A tryptophan on a strand, with a histidine beside it in the adjoining loop, is the landmark of this site on a bacterial YdhG-like domain-containing protein. Its partner here is a helical minibinder of 82 residues. All structures and outcomes below are computed rather than measured, and real binding may differ.

Target sequence: MSRAPEIDEYHRNLTPEDREICDLLVTEIEQGLPEAAGKVWHAHPVWFLDGNPIVGYHRLKDAVRLMFWSGQSFAGAGLTASGTFQAAEARYLDAAEVDTTALAGWLAESRLIQWDYEHIRTNRGLVKRTDF

Starting binder: SQEEEDEELFELRMEKGKKPLKPEIYDFIYNYLKKEGKKAIVSDNSFVDEVLKFLKEKGLDEDDFVEHLFTVNILHFFFKNT

Structure prediction before any mutation:
């Protein structure tokens, strides 16, 4: 499965240091979620399983932020809760900080635990997806 | 109405989550997505361009928008799936 061209364009517009981080992240994400649909959404790369957002990253002022939309439910350590829904994040200043073993573990958990953001309105809140 | 009740419940959830965006930015995005997000024809580039134009006109920091993209993503799903 080929990568969406807009993700490559996103990477081309980064500094060399941020690009090194994001190149590592996209490689690991594509290995861990080979069936996911990746695209640029709201100006940053996001991967979806059956229309539900799973993982994404974006360049902040002083870091690259990796975010798992269901990450507060993961057993693996290393993610920091982000808000009161279910998202959790990691921030990287350089590529050496990316723990690819931890990242592979989080990606594996994201295949088992999904909160249903796609239907947040019809569900009248955030509930676990049960039919994936 | 059902629509008003759904919006009220959603806003209460967002308040419990502490709205991370400055109120001016939140209100603009909320109202834009309420009007346009339900229509599948709103392009992501057009939406982002309008937000950036608003921030520039108000002298607001673009980095505050990027820091809070999760909130923007949730708002879009809310208004997309009516």
């Amino acid at each position: 499965m080929s990568r969406a061209p807009e993700i490559d364009e996103y990477h081309r517009n980064l500094t060399p240091e941020d690009r090194e981080i994001c190149d590592l992240l996209v490689t690991e994400i594509e290995q861990g979620l080979p069936e996911a649909a990746g695209k640029v959404w709201h100006a940053h790369p996001v991967w979806f399983l059956d229309g539900n957002p799973i993982v994404g990253y974006h360049r902040l002022k002083d870091a690259v932020r990796l975010m798992f939309w269901s990450g507060q439910s993961f057993a693996g350590a290393g993610l920091t809760a982000s808000g009161t829904f279910q998202a959790a994040e990691a921030r990287y200043l350089d590529a050496a900080e990316v723990d690819t073993t931890a990242l592979a573990g989080w990606l594996a958990e994201s295949r088992l635990i999904q909160w249903d953001y796609e239907h947040i309105r019809t569900n009248r809140g955030l509930v676990k997806r049960t039919d994936f | 109405s059902q629509e008003e009740e759904d919006e009220e419940l959603f806003e209460l959830r967002m308040e419990k989550g502490k709205k991370p965006l400055k109120p001016e930015i939140y209100d603009f995005i909320y109202n834009y997505l309420k009007k346009e997000g339900k229509k599948a024809i709103v392009s992501d580039n057009s939406f982002v361009d309008e937000v950036l134009k608003f921030l520039k006109e108000k002298g607001l920091d673009e980095d505050d928008f990027v820091e809070h993209l999760f909130t923007v993503n949730i708002l879009h799903f809310f208004f997309k799936n009516t």

At the start, binder helix 6 lies across the target's Trp41, His42, Trp69, Phe85 and Tyr117, with helices 1 and 5 touching the flanks. Substitutions always refer to the binder, and each mutant is built on and compared with the incumbent, the best design so far.

In the event of p.Arg13Leu/p.Phe77Asn, affinity for the target is predicted to decrease. Binder Arg13 rests on target Phe85, while binder Phe77 sits among the target's Trp41, Pro53, Tyr117 and Glu118. The mutant cannot be placed reliably, so its contacts are unknown. A small amide may cover less of this patch than a ring, but neither substitution is isolated. The starting design stays.

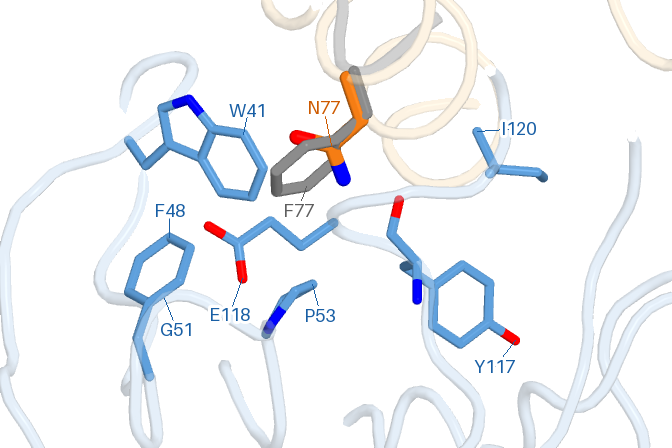
The p.Phe77Asn substitution near target Trp41, Pro53, Tyr117 and Glu118, with the old side chain gray, the new one orange and target residues blue. Only one of the repeated predictions is pictured each time, with dashes for its possible hydrogen bonds; the text goes by what most predictions agree on, which may be fewer bonds.

The short version for p.Pro20Asp/p.Val66Leu/p.Phe70Glu: much better predicted binding. Binder Phe70 lies against the target's Met67, Trp69, Phe85, Ala87 and Tyr117. Glutamate there hydrogen-bonds to the target backbone from Thr84 through Ala87, and to Tyr117. Backbone amides in a loop can cradle a carboxylate, which may contribute. However, binder Leu66 also settles against target Leu60 and bonds to Arg65, and binder Asp20 grazes the target loop, so credit cannot be divided. All three substitutions are carried forward.

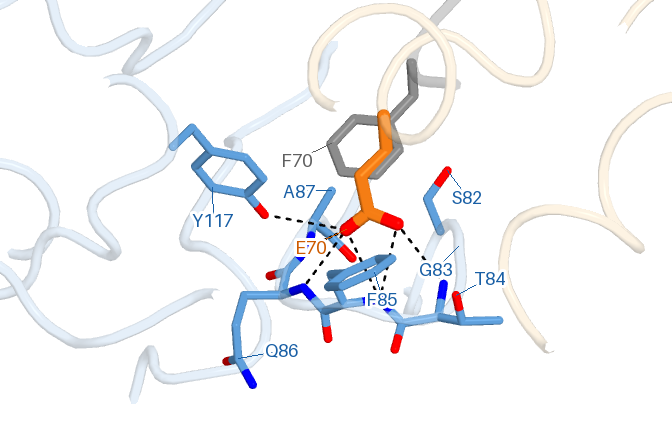
The p.Phe70Glu substitution beside target Ser82 through Ala87 and Tyr117.

Following p.Asp44Ile, this binder is expected to bind far less tightly. Binder Asp44, in a loop, leans on the target's Trp41 and His42 and hydrogen-bonds to the latter. No dependable arrangement emerges with isoleucine. Its branched, nonpolar side chain cannot form hydrogen bonds, which plausibly suits this polar contact poorly. Aspartate is kept.

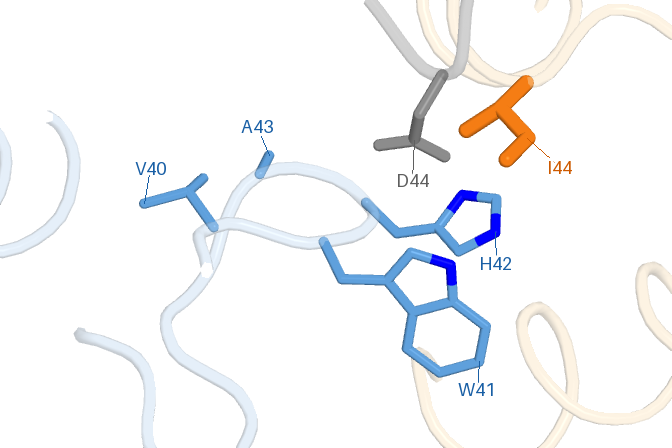
The p.Asp44Ile substitution next to target Trp41, His42 and Ala43.

If the binder takes on p.Val48Gln/p.Phe77Tyr/p.Thr82Asp, its engagement with the target is predicted to be impaired. Binder Gln48, in helix 4, keeps valine's contact with target His42 and bonds to the backbone of Ala43. Binder Tyr77 retains the old ring's neighbours and bonds to the backbone of target Gly51, while position 82 remains peripheral. Yet binder Asp44 loses part of its hold on target His42, perhaps outweighing these additions. The incumbent stands.

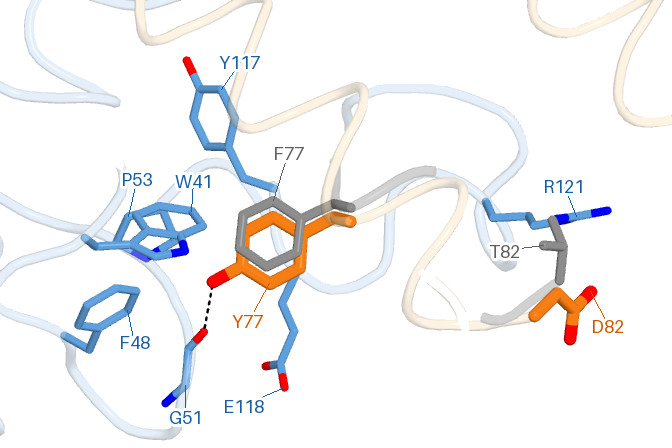
The p.Phe77Tyr/p.Thr82Asp substitutions with target Trp41, Gly51, Tyr117 and Arg121.

Summed up briefly, the prediction for p.Lys16Arg/p.Glu67Arg is much worse. Binder Lys16 touches target Thr84, and binder Glu67, in helix 5, forms a salt bridge with target Arg91 and a backbone hydrogen bond to Arg65. The mutant finds no convincing placement and is dropped. Repulsion from these arginines is a reasonable inference, though the charge reversal is not tested alone.

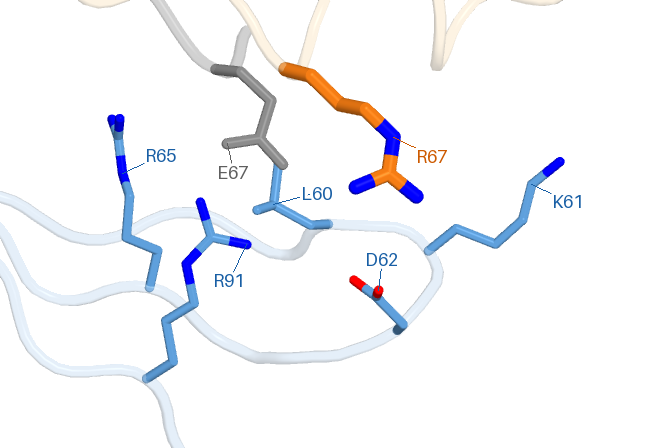
The p.Glu67Arg substitution facing target Leu60, Arg65 and Arg91.

In the event of p.Arg13Leu/p.Glu70Pro/p.Phe77Asn, predicted affinity stays about level. Binder Leu13 gives up arginine's bond to target Arg124. Binder Pro70 exchanges glutamate's hydrogen bonds for nonpolar contact with target Met67 and Ala87, and binder Asn77 leaves target Trp41 and Pro53 but bonds to the backbone of Tyr117. Gains may offset losses, although the contacts do not readily explain so even a result. Nothing is carried forward.

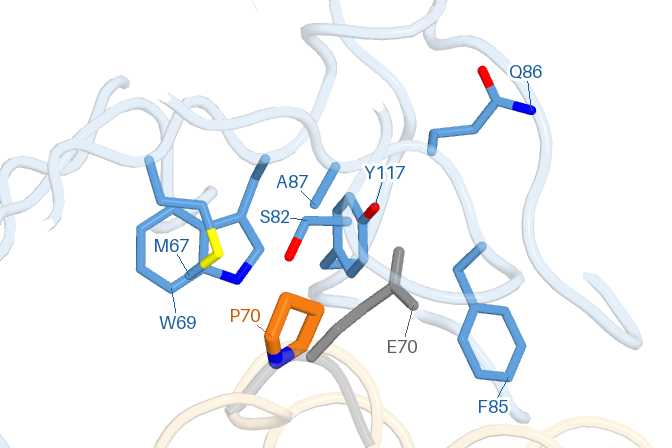
The p.Glu70Pro substitution among target Met67, Phe85 and Ala87.

The short version for p.Glu70Pro/p.Asn81Asp: no real change expected. Binder Pro70 again meets target Met67 and forfeits the loop hydrogen bonds, while binder Asp81 reaches target Arg121, where asparagine has no lasting partner. Binder Asp20 also bonds to target Thr84. Glutamate's network thus seems replaceable, at least alongside other changes. The incumbent remains.

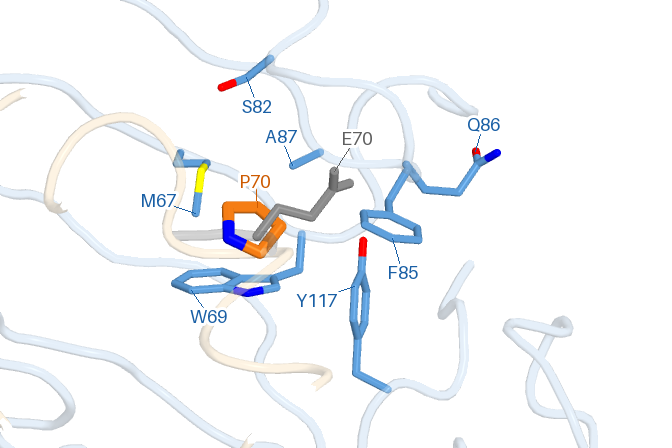
The p.Glu70Pro substitution with target Met67, Trp69, Phe85 and Tyr117.

Following p.Glu70Arg, the binder is predicted to hold the target far less tightly. This single substitution removes the carboxylate that bonds to the target's Thr84 to Ala87 loop, and the complex becomes uncertain. Since proline also lacks those bonds and is tolerated, arginine's length and positive charge are the likelier problem. Glutamate stays.

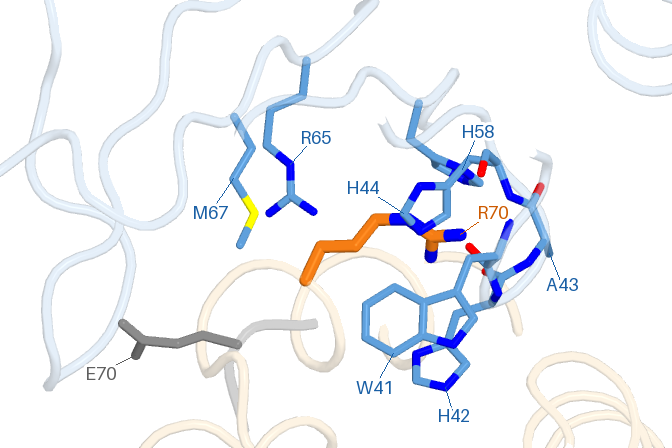
The p.Glu70Arg mutant laid onto the earlier design's pose, with target Trp41, His44, His58, Arg65 and Met67.

If the binder takes on p.Asp63Ile/p.Asn73Trp/p.His76Tyr, its modelled engagement is severely impaired. Each original side chain is polar and hydrogen-bonded: binder Asp63 to the backbone of target Lys61, binder Asn73 to target His42 and Trp69, and binder His76 to target His42. The mutant has no trustworthy placement and is set aside. Lost bonds and crowding by larger rings are both possible causes.

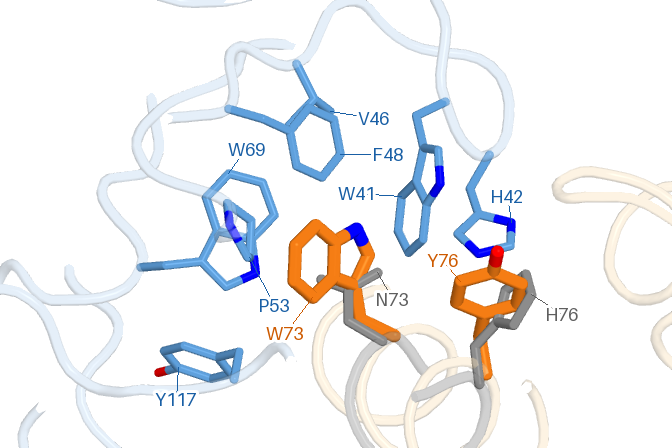
The p.Asn73Trp/p.His76Tyr substitutions by target Trp41, His42 and Trp69.

In a word, the prediction for p.Ile74Val is neutral. In binder helix 6, valine touches the same target residues as isoleucine, namely Phe85, Tyr117 and Ile120, so a slightly smaller hydrophobic group appears sufficient. Binder Glu70 loses its bond to target Tyr117 without evident cost. The incumbent keeps isoleucine.

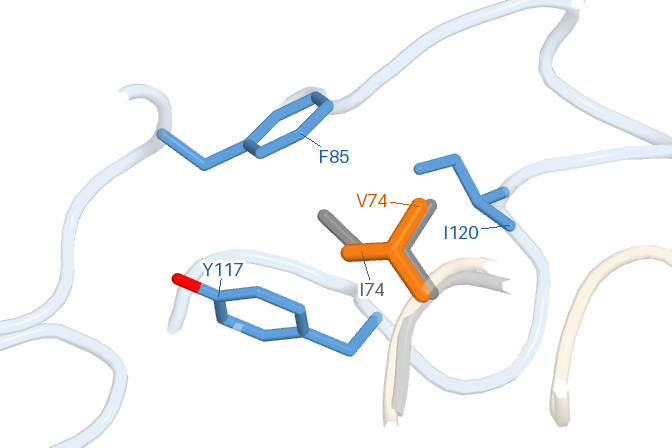
The p.Ile74Val substitution against target Phe85, Tyr117 and Ile120.

In the event of p.His68Gln, affinity is expected to fall sharply. Binder His68 has no persistent contact with the target, and the mutant cannot be positioned with confidence, so contacts do not explain this result. The histidine lies in the loop between helices 5 and 6 and might help set their arrangement. It is retained.

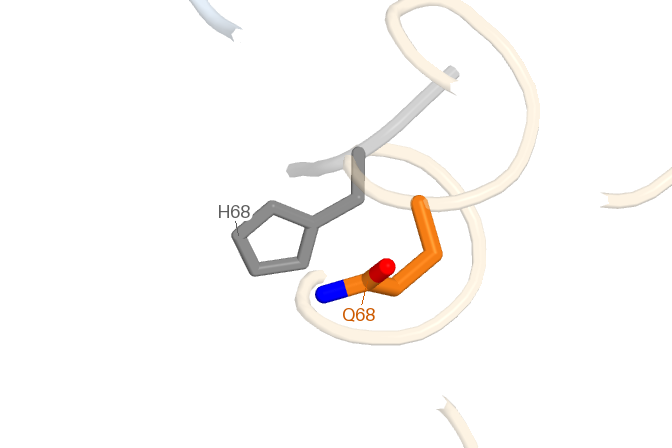
The p.His68Gln substitution, with no target residue close enough to be drawn.

The short version for p.Asp20Tyr/p.Asp61Glu: much worse predicted binding. Binder Tyr20 lies against target Thr84, which aspartate only brushes, but binder Met14 and Lys16 lose their contacts with that target loop. Meanwhile, lengthening binder Asp61 to glutamate breaks its salt bridge with target Lys61, so preserving a charge need not preserve its pairing. Either substitution could be responsible, and neither is kept.

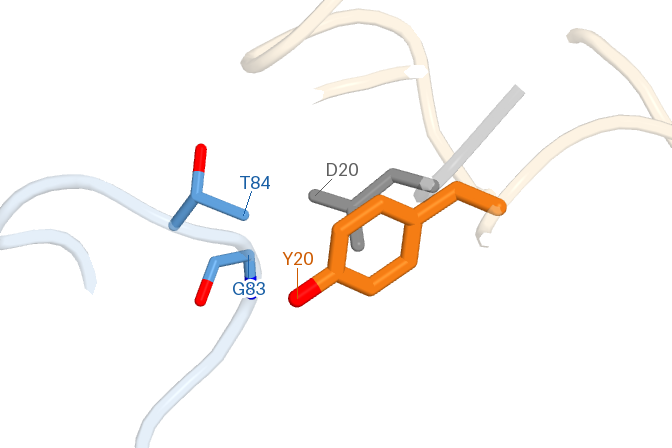
The p.Asp20Tyr substitution beside target Gly83 and Thr84.

Following p.Ile41Phe/p.Asn73Thr, this binder is predicted to bind more tightly. Binder Thr73 keeps asparagine's hydrogen bond to target Trp69, gives up the one to His42 and adds contact with Tyr117. A hydroxyl paired with a methyl group may suit these aromatic surroundings. Binder position 41, in helix 3, has no stable target contact in either design, but an indirect contribution cannot be excluded. Both substitutions enter the incumbent.

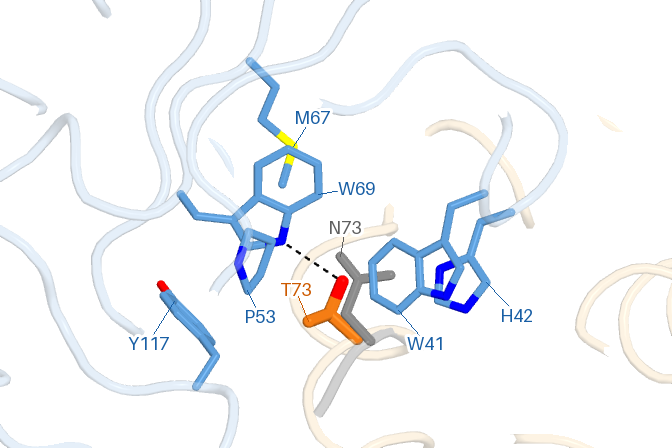
The p.Asn73Thr substitution among target Trp41, His42, Trp69 and Tyr117.

If the binder takes on p.Arg13Leu alone, its engagement is expected to be enhanced. Arginine reaches toward target Arg124, whereas leucine rests on Phe85, a natural partner for an aliphatic side chain. Binder Lys16 also moves onto that ring, and the backbone of binder Glu5 bonds to target Arg124. Leucine is carried forward. Its earlier appearances, one worse and one neutral, suggest that companion substitutions or a different background can mask its benefit.

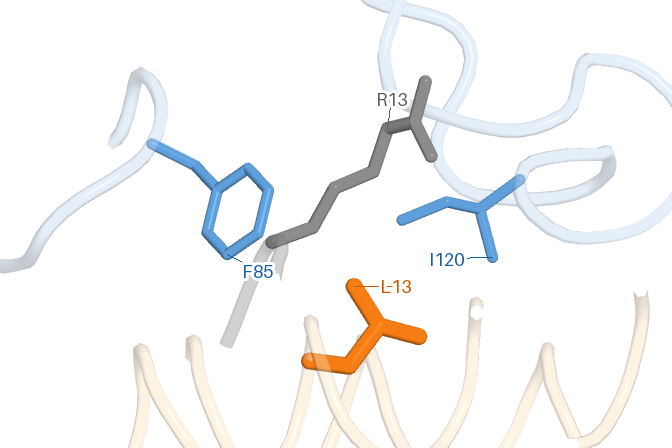
The p.Arg13Leu substitution near target Phe85 and Ile120, with the old binder laid onto the new pose.

Put in one word, the expected effect of p.Asn45Gly/p.Leu69Asp is neutral. Glycine loses binder Asn45's bonds to the backbone of target His42 and Ala43. Binder Leu69 contacts the target's His44, Met67 and Trp69, while aspartate there bonds to His44 and His58 and forms a salt bridge with Arg65. These new polar contacts may balance the losses. The incumbent is unchanged.

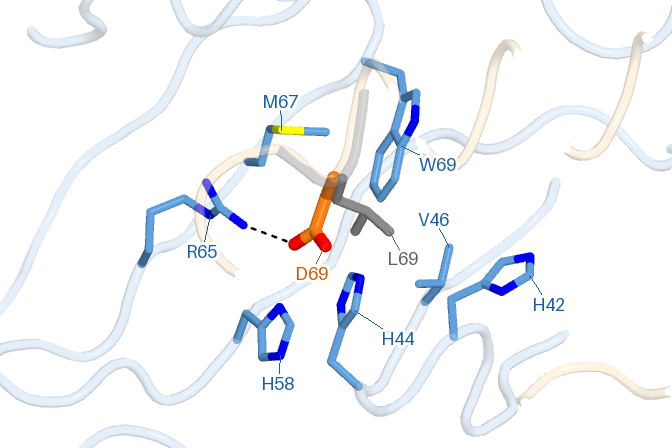
The p.Leu69Asp substitution with target His44, His58, Arg65 and Met67.

In the event of p.Glu15Lys, computed affinity stays put. Neither side chain at this helix 1 position engages the target consistently, which probably explains why even a charge reversal passes unnoticed. Glutamate remains.

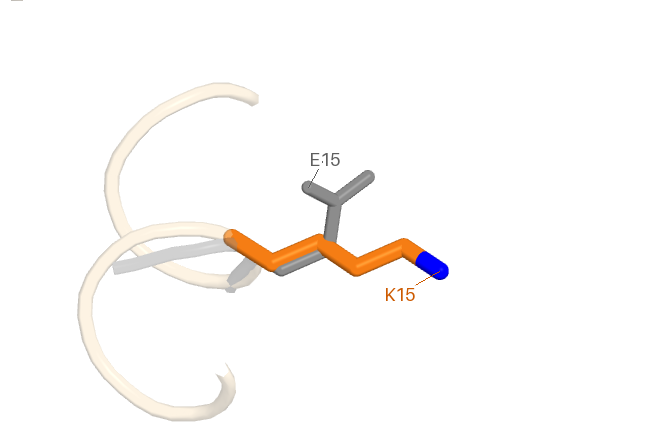
The p.Glu15Lys substitution, with no target residue near enough to appear.

The short version for p.Lys16Glu/p.Thr82Arg: weaker binding is predicted. Binder Lys16 lies on target Phe85, but glutamate only skims Thr84. Binder residue 82 stays at the fringe of target Arg121. Along helix 1, binder Asp6 loses its salt bridge to target Arg124 as binder Glu5 gains one. A shift of that helix may be the cost, though neither substitution is isolated. Both are dropped.

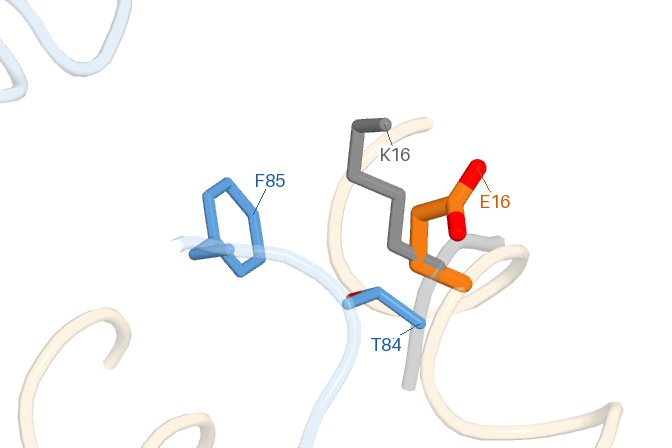
The p.Lys16Glu substitution next to target Thr84 and Phe85.

Following p.Glu5Lys/p.Asp44Arg/p.Glu70Met, the binder is expected to bind far less tightly. Binder Lys5 preserves the backbone bond to target Arg124. Binder Arg44, however, loses aspartate's salt bridge to target Lys39 and its bonds with His42, plausibly through charge repulsion. Binder Met70 abandons the loop hydrogen bonds for the same neighbours that phenylalanine has in the starting design. Both losses may matter, and the incumbent stands.

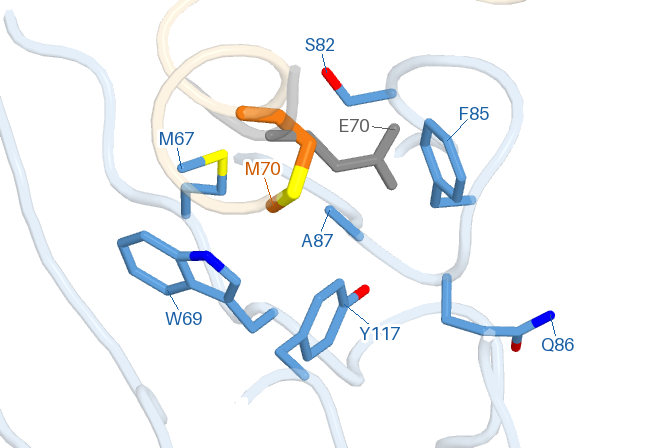
The p.Glu70Met substitution among target Met67, Trp69, Phe85, Ala87 and Tyr117.

If the binder takes on p.Leu9Phe/p.Leu69Asp/p.Thr73Gln, its engagement is predicted to be impaired. Binder Phe9 extends leucine's contacts to target Ile120 and Gly125. Binder Asp69 pairs with target Arg65 but loses leucine's packing, and binder Gln73 bonds to target His44 instead of Trp69. Because Asp69 is tolerated in another combination, suspicion leans toward the longer side chain at 73, without proof. None is adopted.

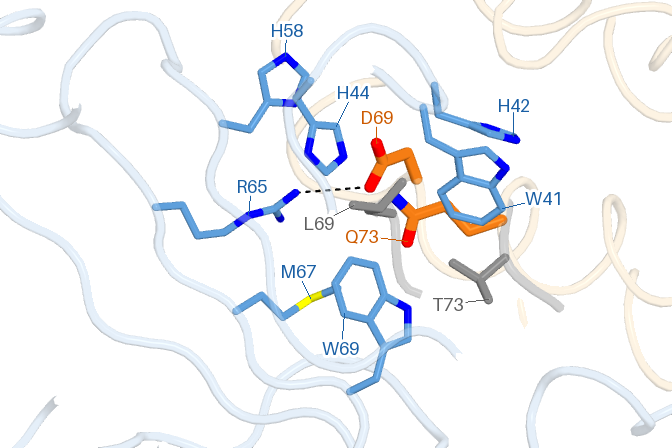
The p.Leu69Asp/p.Thr73Gln substitutions with target Trp41, His44, Arg65 and Trp69.

The best design overall carries p.Arg13Leu/p.Pro20Asp/p.Ile41Phe/p.Val66Leu/p.Phe70Glu/p.Asn73Thr. It is predicted to bind far better than the start, and its modelled interface is confident.

Final binder: SQEEEDEELFELLMEKGKKDLKPEIYDFIYNYLKKEGKKAFVSDNSFVDEVLKFLKEKGLDEDDFLEHLETVTILHFFFKNT

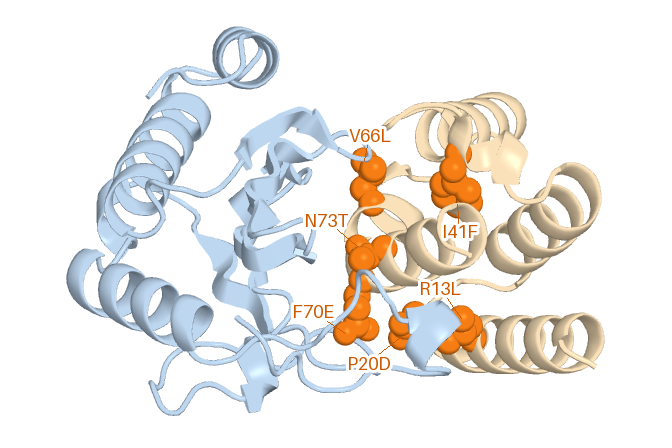
The whole final complex, with the target pale blue, the binder pale orange and the side chains that differ from the start as orange spheres.

For this target, the predictions favor an interface centred on binder helix 6. Glutamate at 70 meets the backbone of the target's Thr84 to Ala87 loop; proline is tolerated in combination, whereas designs with phenylalanine, methionine or arginine fare much worse. Position 73 appears to prefer a compact polar residue that bonds to target Trp69, although threonine arrives together with binder Phe41, which touches target His42 in the final complex. Position 74 accepts isoleucine or valine, and 69 takes leucine or, in one combination, aspartate. Binder His76 and Phe77 cover the region around target Trp41, and no mutant replacing either improves the prediction.

On the flanks, the predictions favor leucine at binder position 13 and lysine at 16 against target Phe85. They also favor acidic residues facing the target's basic rim: binder Asp6 with target Arg121 and Arg124, binder Asp44 with target Lys39, binder Asp61 with target Lys61, and binder Glu67 with target Arg91. In the binder, they argue against isoleucine at 44, arginine at 70 and glutamine at 68, each tested alone. Less directly, they discourage positive charge at 44 or 67 and bulky side chains at 73.